# Side-chain swaps in a minibinder against a Lachnospiraceae flavodoxin domain

The surface covered by the binder is formed by two helical stretches of a flavodoxin domain-containing protein from Lachnospiraceae, together with the loops and strands beside them. It mixes aromatic and aliphatic side chains with several lysines. The starting design was a minibinder of 67 residues in three helices. All structures and outcomes described here were computed, and none was tested at the bench.

Target sequence: MTLDFKIIKRIGVIILKTVIIYGTKYGTTKKCVDSLCEKIEGDFDLVEISEADKKTIKNADRVIIVTPIYIGDFYKGIKKYCKKNIEELLKKDVYIMMCCSTKDEWLLGGYVIKNTSPLFMKHVKTFMSVGGALNYDNLTFTEKKLIDFVLKKGQNNNRQELKYMNNVEEDRIQKFADIVNGKCEA

Starting binder sequence: MTALERLLKMLDELQDLIKENLDGIDFDSEEDENWFENQIRAILERNGGSGDLSTSEIAKLIYAFLF

The two are predicted to dock like this:
């Protein structure tokens, strides 16, 4: 029996040194990161963005960036880190997992370019959304008023559900992990 | 202007509108609500978005944009 080429590719992925860098505002992204960590094969370091610096990725072969999206922005520290460290990131295999409500690839591409650059987006091996969450209770007064306005004008029959929306899909986190692990194409 | 350039410009303008006015808009005022909606519609129209989107469709797009 000949050794399966798929098995050889997976062994190569396990040897690679991986760093997962994440930012989270309300905790949903951290939950997605925890799920991802259960699925990523091989050795990795998990680093919260406030603890990340230039040395964090220096010896990594792969960098996984996990961020929520708010009003078109990456989490603030993530955006700054990507821009400051772009030259080093361009030497790595980079993957971006976004935790946001939209799954539209055109819009997601816009978010990546807006928060980084066209060159960086061309370099990224894959980017995708795994879904996001809104917990109205965590919002400021003005954010609550904005959400109330938008839900009223949308004429939504399910306003209470949309105030506590969660469209995170575990199978999308698994698919992202499968791409990183070399089990499927991007 | 390419479709990608229009998308990026639209995203910048929507972001700026929301961030610059979030604390100043009185969402209990019909006048302020109408002003805010009209600003969103203008941004969509000048960037090649559909001019025929209903108020409800615009609101749903903004909901998805917020998070």
């Amino acid at each position: 029996m000949t050794l399966d080429f798929k098995i050889i590719k997976r062994i190569g992925v396990i040897i690679l040194k991986t760093v997962i860098i994440y930012g989270t505002k309300y905790g949903t992204t951290k939950k997605c990161v925890d799920s991802l960590c259960e699925k990523i094969e091989g050795d990795f370091d998990l680093v919260e963005i406030s603890e990340a610096d230039k040395k964090t990725i220096k010896n990594a072969d792969r960098v996984i960036i996990v961020t929520p999206i708010y009003i078109g922005d990456f989490y603030k520290g993530i955006k700054k880190y990507c821009k400051k460290n772009i030259e080093e990131l361009l030497k790595k295999d980079v993957y971006i997992m976004m935790c946001c409500s939209t799954k539209d690839e055109w819009l997601l591409g816009g978010y990546v370019i807006k928060n980084t650059s066209p060159l960086f987006m061309k370099h990224v091996k894959t980017f995708m959304s795994v879904g996001g969450a809104l917990n109205y209770d965590n919002l400021t007064f003005t954010e609550k008023k904005l959400i109330d306005f938008v839900l009223k004008k949308g004429q939504n029959n399910n306003r209470q559900e949309l105030k506590y929306m969660n469209n995170v899909e575990e199978d999308r986190i698994q698919k992202f992990a499968d791409i990183v692990n070399g089990k499927c194409e991007a | 202007m390419t479709a990608l350039e229009r998308l990026l410009k639209m995203l910048d303008e929507l972001q700026d509108l929301i961030k610059e006015n979030l604390d100043g808009i009185d969402f209990d005022s019909e006048e302020d609500e109408n002003w805010f909606e009209n600003q969103i519609r203008a941004i969509l129209e000048r960037n090649g978005g559909s001019g025929d989107l209903s108020t409800s469709e615009i609101a749903k797009l903004i909901y998805a944009f917020l998070f």

Each round applied one or more swaps to the current lead, initially the starting design, and was compared with it. Swaps always refer to binder residues.

## 1. F65V

F65, in the binder's third helix, lay against target I71, G72 and Y111. With valine in its place, the design was predicted to bind worse, and the swap was dropped. V65 made a backbone hydrogen bond with target I71 but retained none of the ring's packing. Valine was probably too short to span the space between the target loop and the helix carrying Y111.

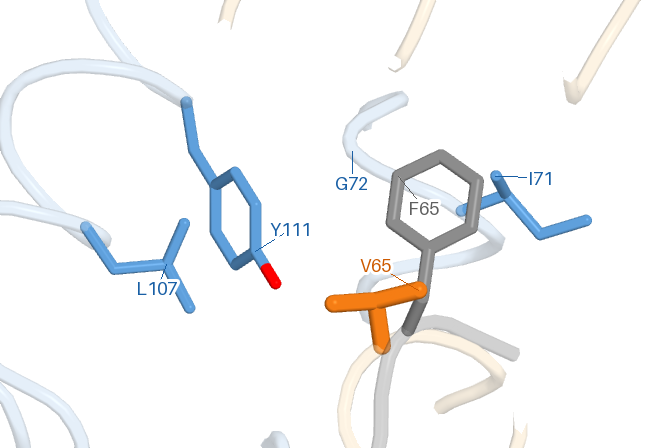
The F65V swap beside target I71, G72, L107 and Y111, with the old side chain in gray, the new one in orange and target residues in blue. In every panel, a dashed line is a polar contact in that particular model; only those that persist from model to model count as bonds in the text.

## 2. L66K

The neighbouring L66 touched target L146 and shared a backbone hydrogen bond with target I71. Lysine here greatly reduced predicted binding and was not kept. K66 still reached I71 and L146, but the hydrogen bond disappeared. Its charged tip found no salt-bridge partner, which is likely to be costly among nonpolar neighbours.

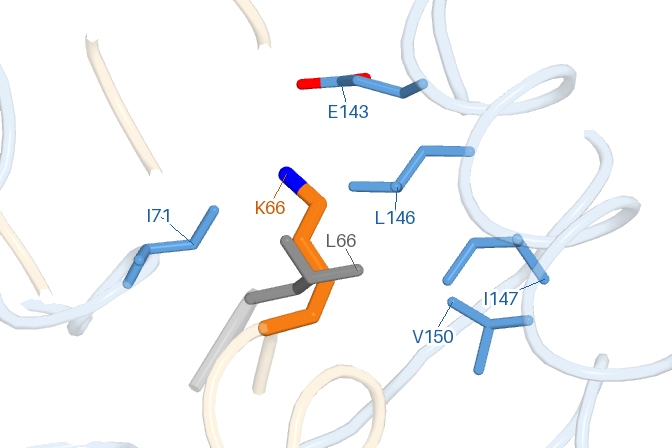
L66K with target I71, E143, L146, I147 and V150.

## 3. Q15K/D23L/S56N/A64I

In the first helix, Q15 hydrogen-bonded to target D73, K114 and the backbone of I71, and D23 to target T142. In the third, S56 bonded to the backbone of target G154, and the backbone of A64 to target S101. The combination scored below the current lead.

N56 and I64 preserved their bonds, whereas L23 merely rested against T142. K15 exchanged its hydrogen bonds for a salt bridge with D73 and packing around Y70 and I71. Glutamine, both donor and acceptor, may suit this mixed site better, although no swap was isolated.

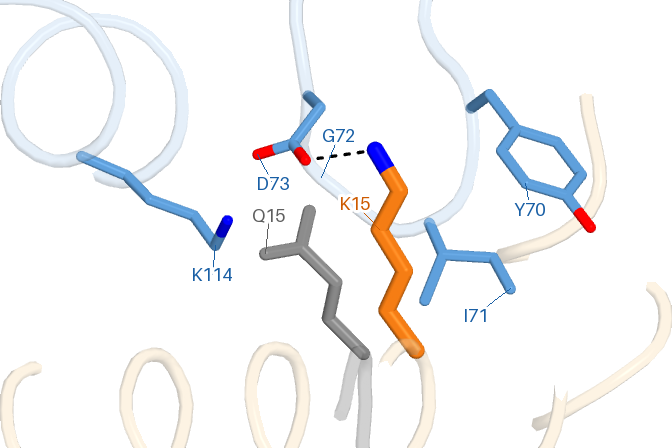
Q15K with target Y70, I71, G72, D73 and K114.

## 4. F65E

This round returned to F65 and its contacts with target I71, G72 and Y111. The modelled interaction became much weaker with glutamate. Like valine, E65 made only a backbone hydrogen bond with I71. The larger penalty plausibly came from adding an unpaired charge on top of losing the ring.

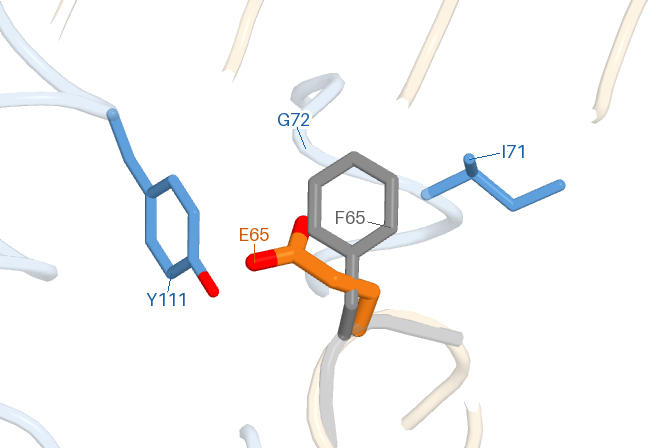
F65E with target I71, G72 and Y111.

## 5. L7F/E33L/L66M/F67E

L7, in the first helix, touched target W106, while E33, in the second, met F149 and formed salt bridges with K152 and K153. L66 contacted target I71 and L146. The terminal F67 nestled among target Y70, S101, A133, L134 and M165, sharing a backbone hydrogen bond with S101. Together, the swaps were predicted to be very harmful.

F7 added contact with L107, but L33 lost both salt bridges and M66 shifted to I147. E67 abandoned the phenylalanine's partners and touched only P68. Emptying that largely nonpolar pocket was a likely cause, though the other swaps may have contributed.

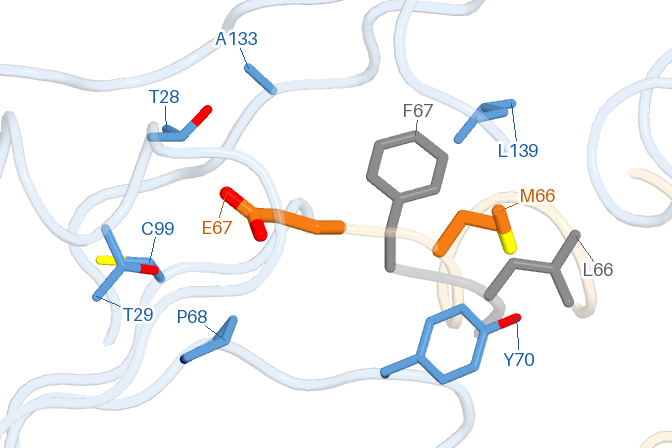
F67E and L66M with nearby target residues, including P68, Y70, C99 and A133.

## 6. L11H/L22K/D23H/F65M

Along the first helix, L11 lay against target L107, G110, Y111 and K114, L22 against T142 and L146, and D23 bonded to T142. F65 covered target I71, G72 and Y111. This variant scored far below the current lead.

H11 touched I71 and hydrogen-bonded to Y111, but K22 and M65 only grazed the target, and H23 had no lasting contact. Several hydrophobic contacts were thinned at once, so the loss could not be assigned to one.

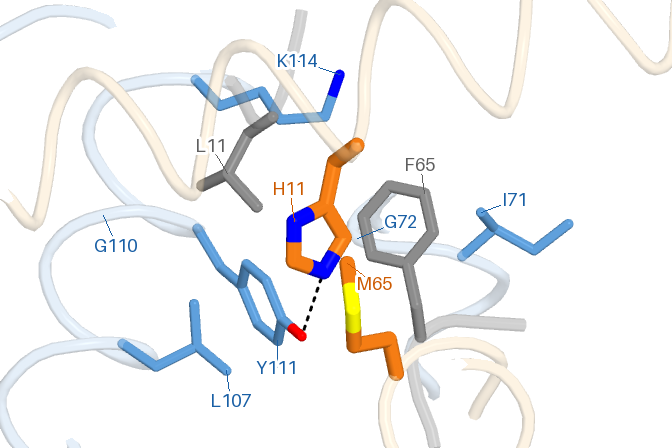
L11H and F65M with target I71, G72, L107, G110, Y111 and K114.

## 7. F67K

Here F67, in its pocket of target Y70, S101, A133, L134 and M165, was changed alone. Predicted binding fell sharply. K67 retained the backbone hydrogen bond with S101 but packed only against L134. The bond alone thus seemed insufficient, and a slender, charged side chain was probably a poor filling for the pocket.

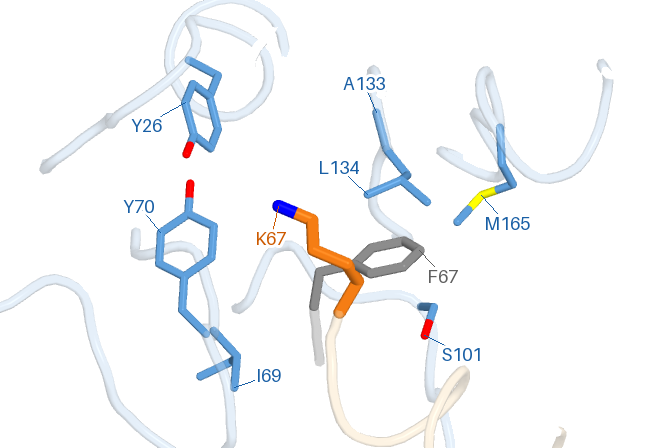
F67K with nearby target residues, including Y70, S101, A133, L134 and M165.

## 8. F67M

Methionine was next to replace F67 in the same pocket. This design was predicted to bind worse, though by less than the lysine variant. M67 kept Y70, L134 and the S101 hydrogen bond, but missed A133 and M165. Nonpolar character apparently supplied part of what the site needed, and the breadth of the ring supplied more.

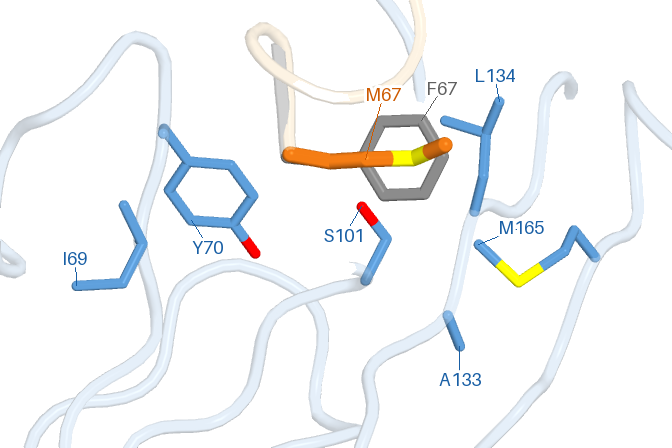
F67M with target I69, Y70, S101, A133, L134 and M165.

## 9. L8F/F27M/D28Y/N34D

L8, in the first helix, touched target G110 and I113. In the following loop, F27 lay across target K145, L146 and F149, and D28 formed a salt bridge with K145. N34, in the second helix, had no persistent partner. The swaps left the modelled interaction far weaker.

F8 met I113 and K114, M27 retained only F149, Y28 made no stable contact, and D34 brushed K153. The loop's loosened hold on the target helix was a plausible explanation, but it was not tested separately.

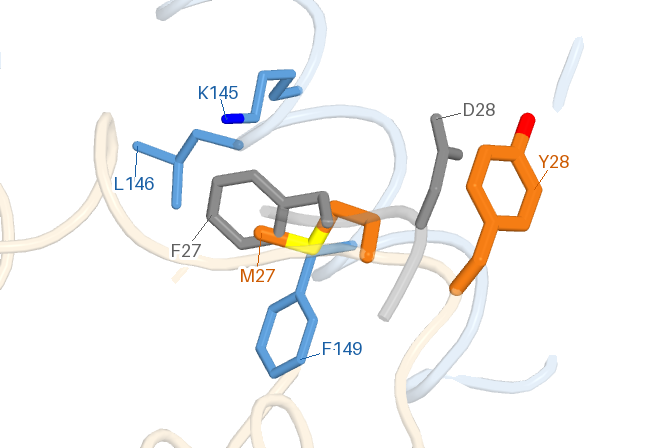
F27M and D28Y with target K145, L146 and F149.

## 10. L8A

L8, facing target G110 and I113, was shortened to alanine. Predicted binding improved, and this design became the current lead. A8 touched I113 and K114, while binder L4, E5 and L7 gained contacts with target G109, P118 and G110, respectively. Glycines leave a helix face flat, and a small side chain opposite them may have let the two helices settle closer.

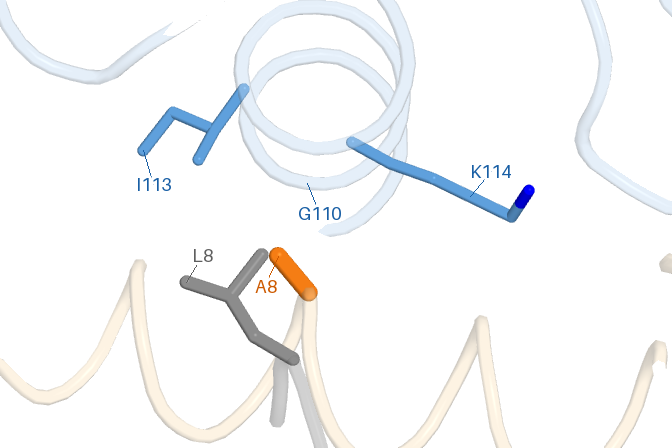
L8A with target G110, I113 and K114.

## 11. L7A/D12S/K19Y/I58V

In the new lead, L7 touched target W106 and G110, while D12 and K19 formed salt bridges with target K114 and D73, respectively. I58, in the third helix, made no regular contact. The set was predicted to be helpful, and all four swaps joined L8A in the current lead.

A7 still met W106, S12 only skimmed K114, Y19 packed against I71, and V58 reached F149. Binder M10 and I18 also gained contacts with target W106 and L146, respectively. The added nonpolar packing may have outweighed the lost salt bridges, but no single swap could be credited.

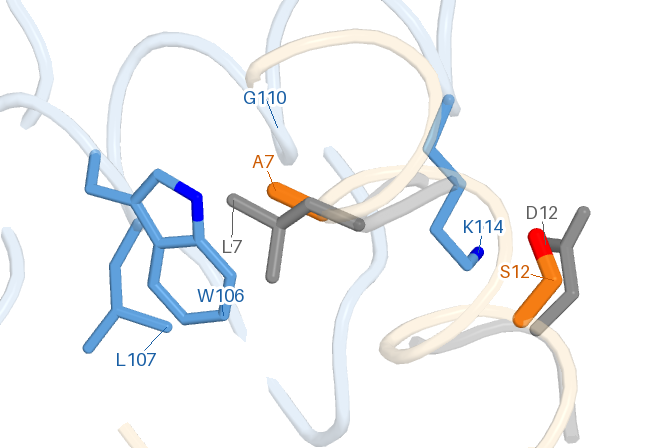
L7A and D12S with target W106, L107, G110 and K114.

## 12. S56E

By this stage, S56 had no consistent contact with the target. Glutamate left predicted binding essentially unchanged, and the lead was retained. E56 touched target Q155, a contact that was probably too peripheral to matter.

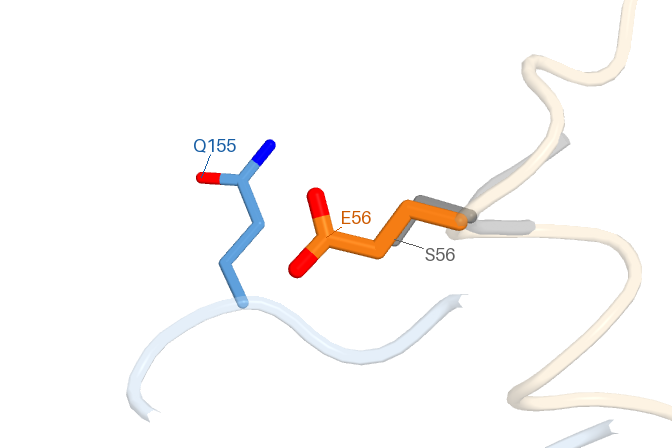
S56E with target Q155.

## 13. F65W

In the current lead, F65 packed against target I71, G72 and Y111 and shared a backbone hydrogen bond with I71. The tryptophan variant scored below that lead. W65 lost the loop contacts, instead touching L107 and making a backbone hydrogen bond to Y111. Binder V58, I62 and L66 each lost a contact too. Since smaller residues had also fared worse, the site seemed to select for the size and shape of phenylalanine.

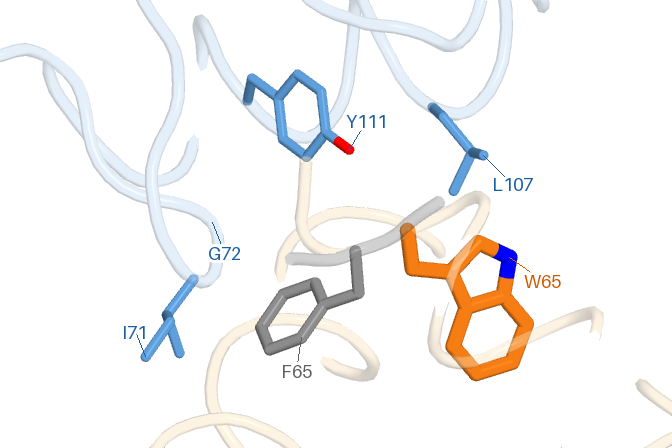
F65W with target I71, G72, L107 and Y111.

## 14. L4D

Near the start of the first helix, L4 rested on target W106 and G109. Aspartate was predicted to be harmful and was discarded. D4 touched G109 and M121 but not W106, and binder F65 lost its contacts with target I71. A short carboxylate presumably could not cover the tryptophan ring as leucine had.

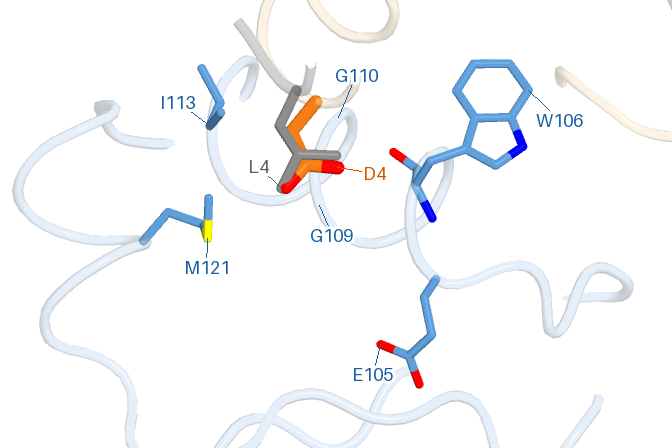
L4D with target E105, W106, G109, G110, I113 and M121.

## 15. L11R

L11 sat against target G110 and Y111. With arginine there, the design was predicted to bind much worse. R11 gained a salt bridge with D73 and a hydrogen bond to the G72 backbone, and packed against G72, Y111 and K114. However, it left G110 and approached the like-charged K79, while binder Q15 lost its bond to target K114. The new polar contacts apparently did not repay the disruption of a compact nonpolar fit.

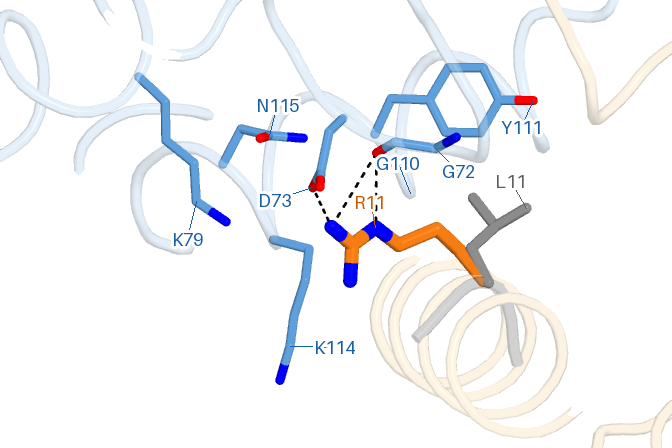
L11R with nearby target residues, including G72, D73, K79, G110, Y111 and K114.

## What the predictions favor

The best design came from round 11 and carried L7A/L8A/D12S/K19Y/I58V. It was predicted to bind better than the starting design, and its interface was modelled with confidence.

Final binder sequence: MTALERAAKMLSELQDLIYENLDGIDFDSEEDENWFENQIRAILERNGGSGDLSTSEVAKLIYAFLF

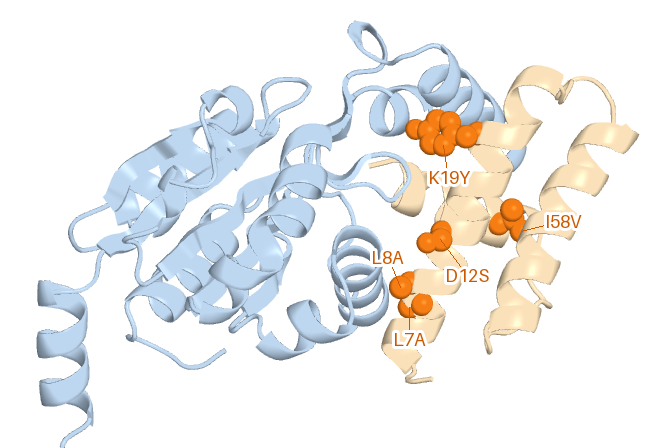
The final complex, with the target in pale blue, the binder in pale orange and side chains that differ from the start as orange spheres.

The predictions favored a hydrophobic anchor at the binder's C-terminus: phenylalanine at 65 between target I71 and Y111, leucine at 66 against I71 and L146, and phenylalanine at 67 in the pocket of Y70, A133, L134 and M165. Along the target helix from W106 to K114, they favored leucines at binder positions 4 and 11 and a small residue at 8.

Evidence from combined swaps was less direct. It was consistent with alanine at 7, tyrosine at 19 and valine at 58, and with retaining Q15 for hydrogen bonds, L22 and F27 against the target's T142–F149 stretch, and E33 opposite K152 and K153. The starting salt bridges at 12 and 19 appeared dispensable, and position 56 tolerated glutamate.

The clearest change to avoid was a charge at binder position 4, 11, 65, 66 or 67, followed by any of the tested departures from phenylalanine at 65 or 67. In these models, the target favored nonpolar side chains sized to fit each site.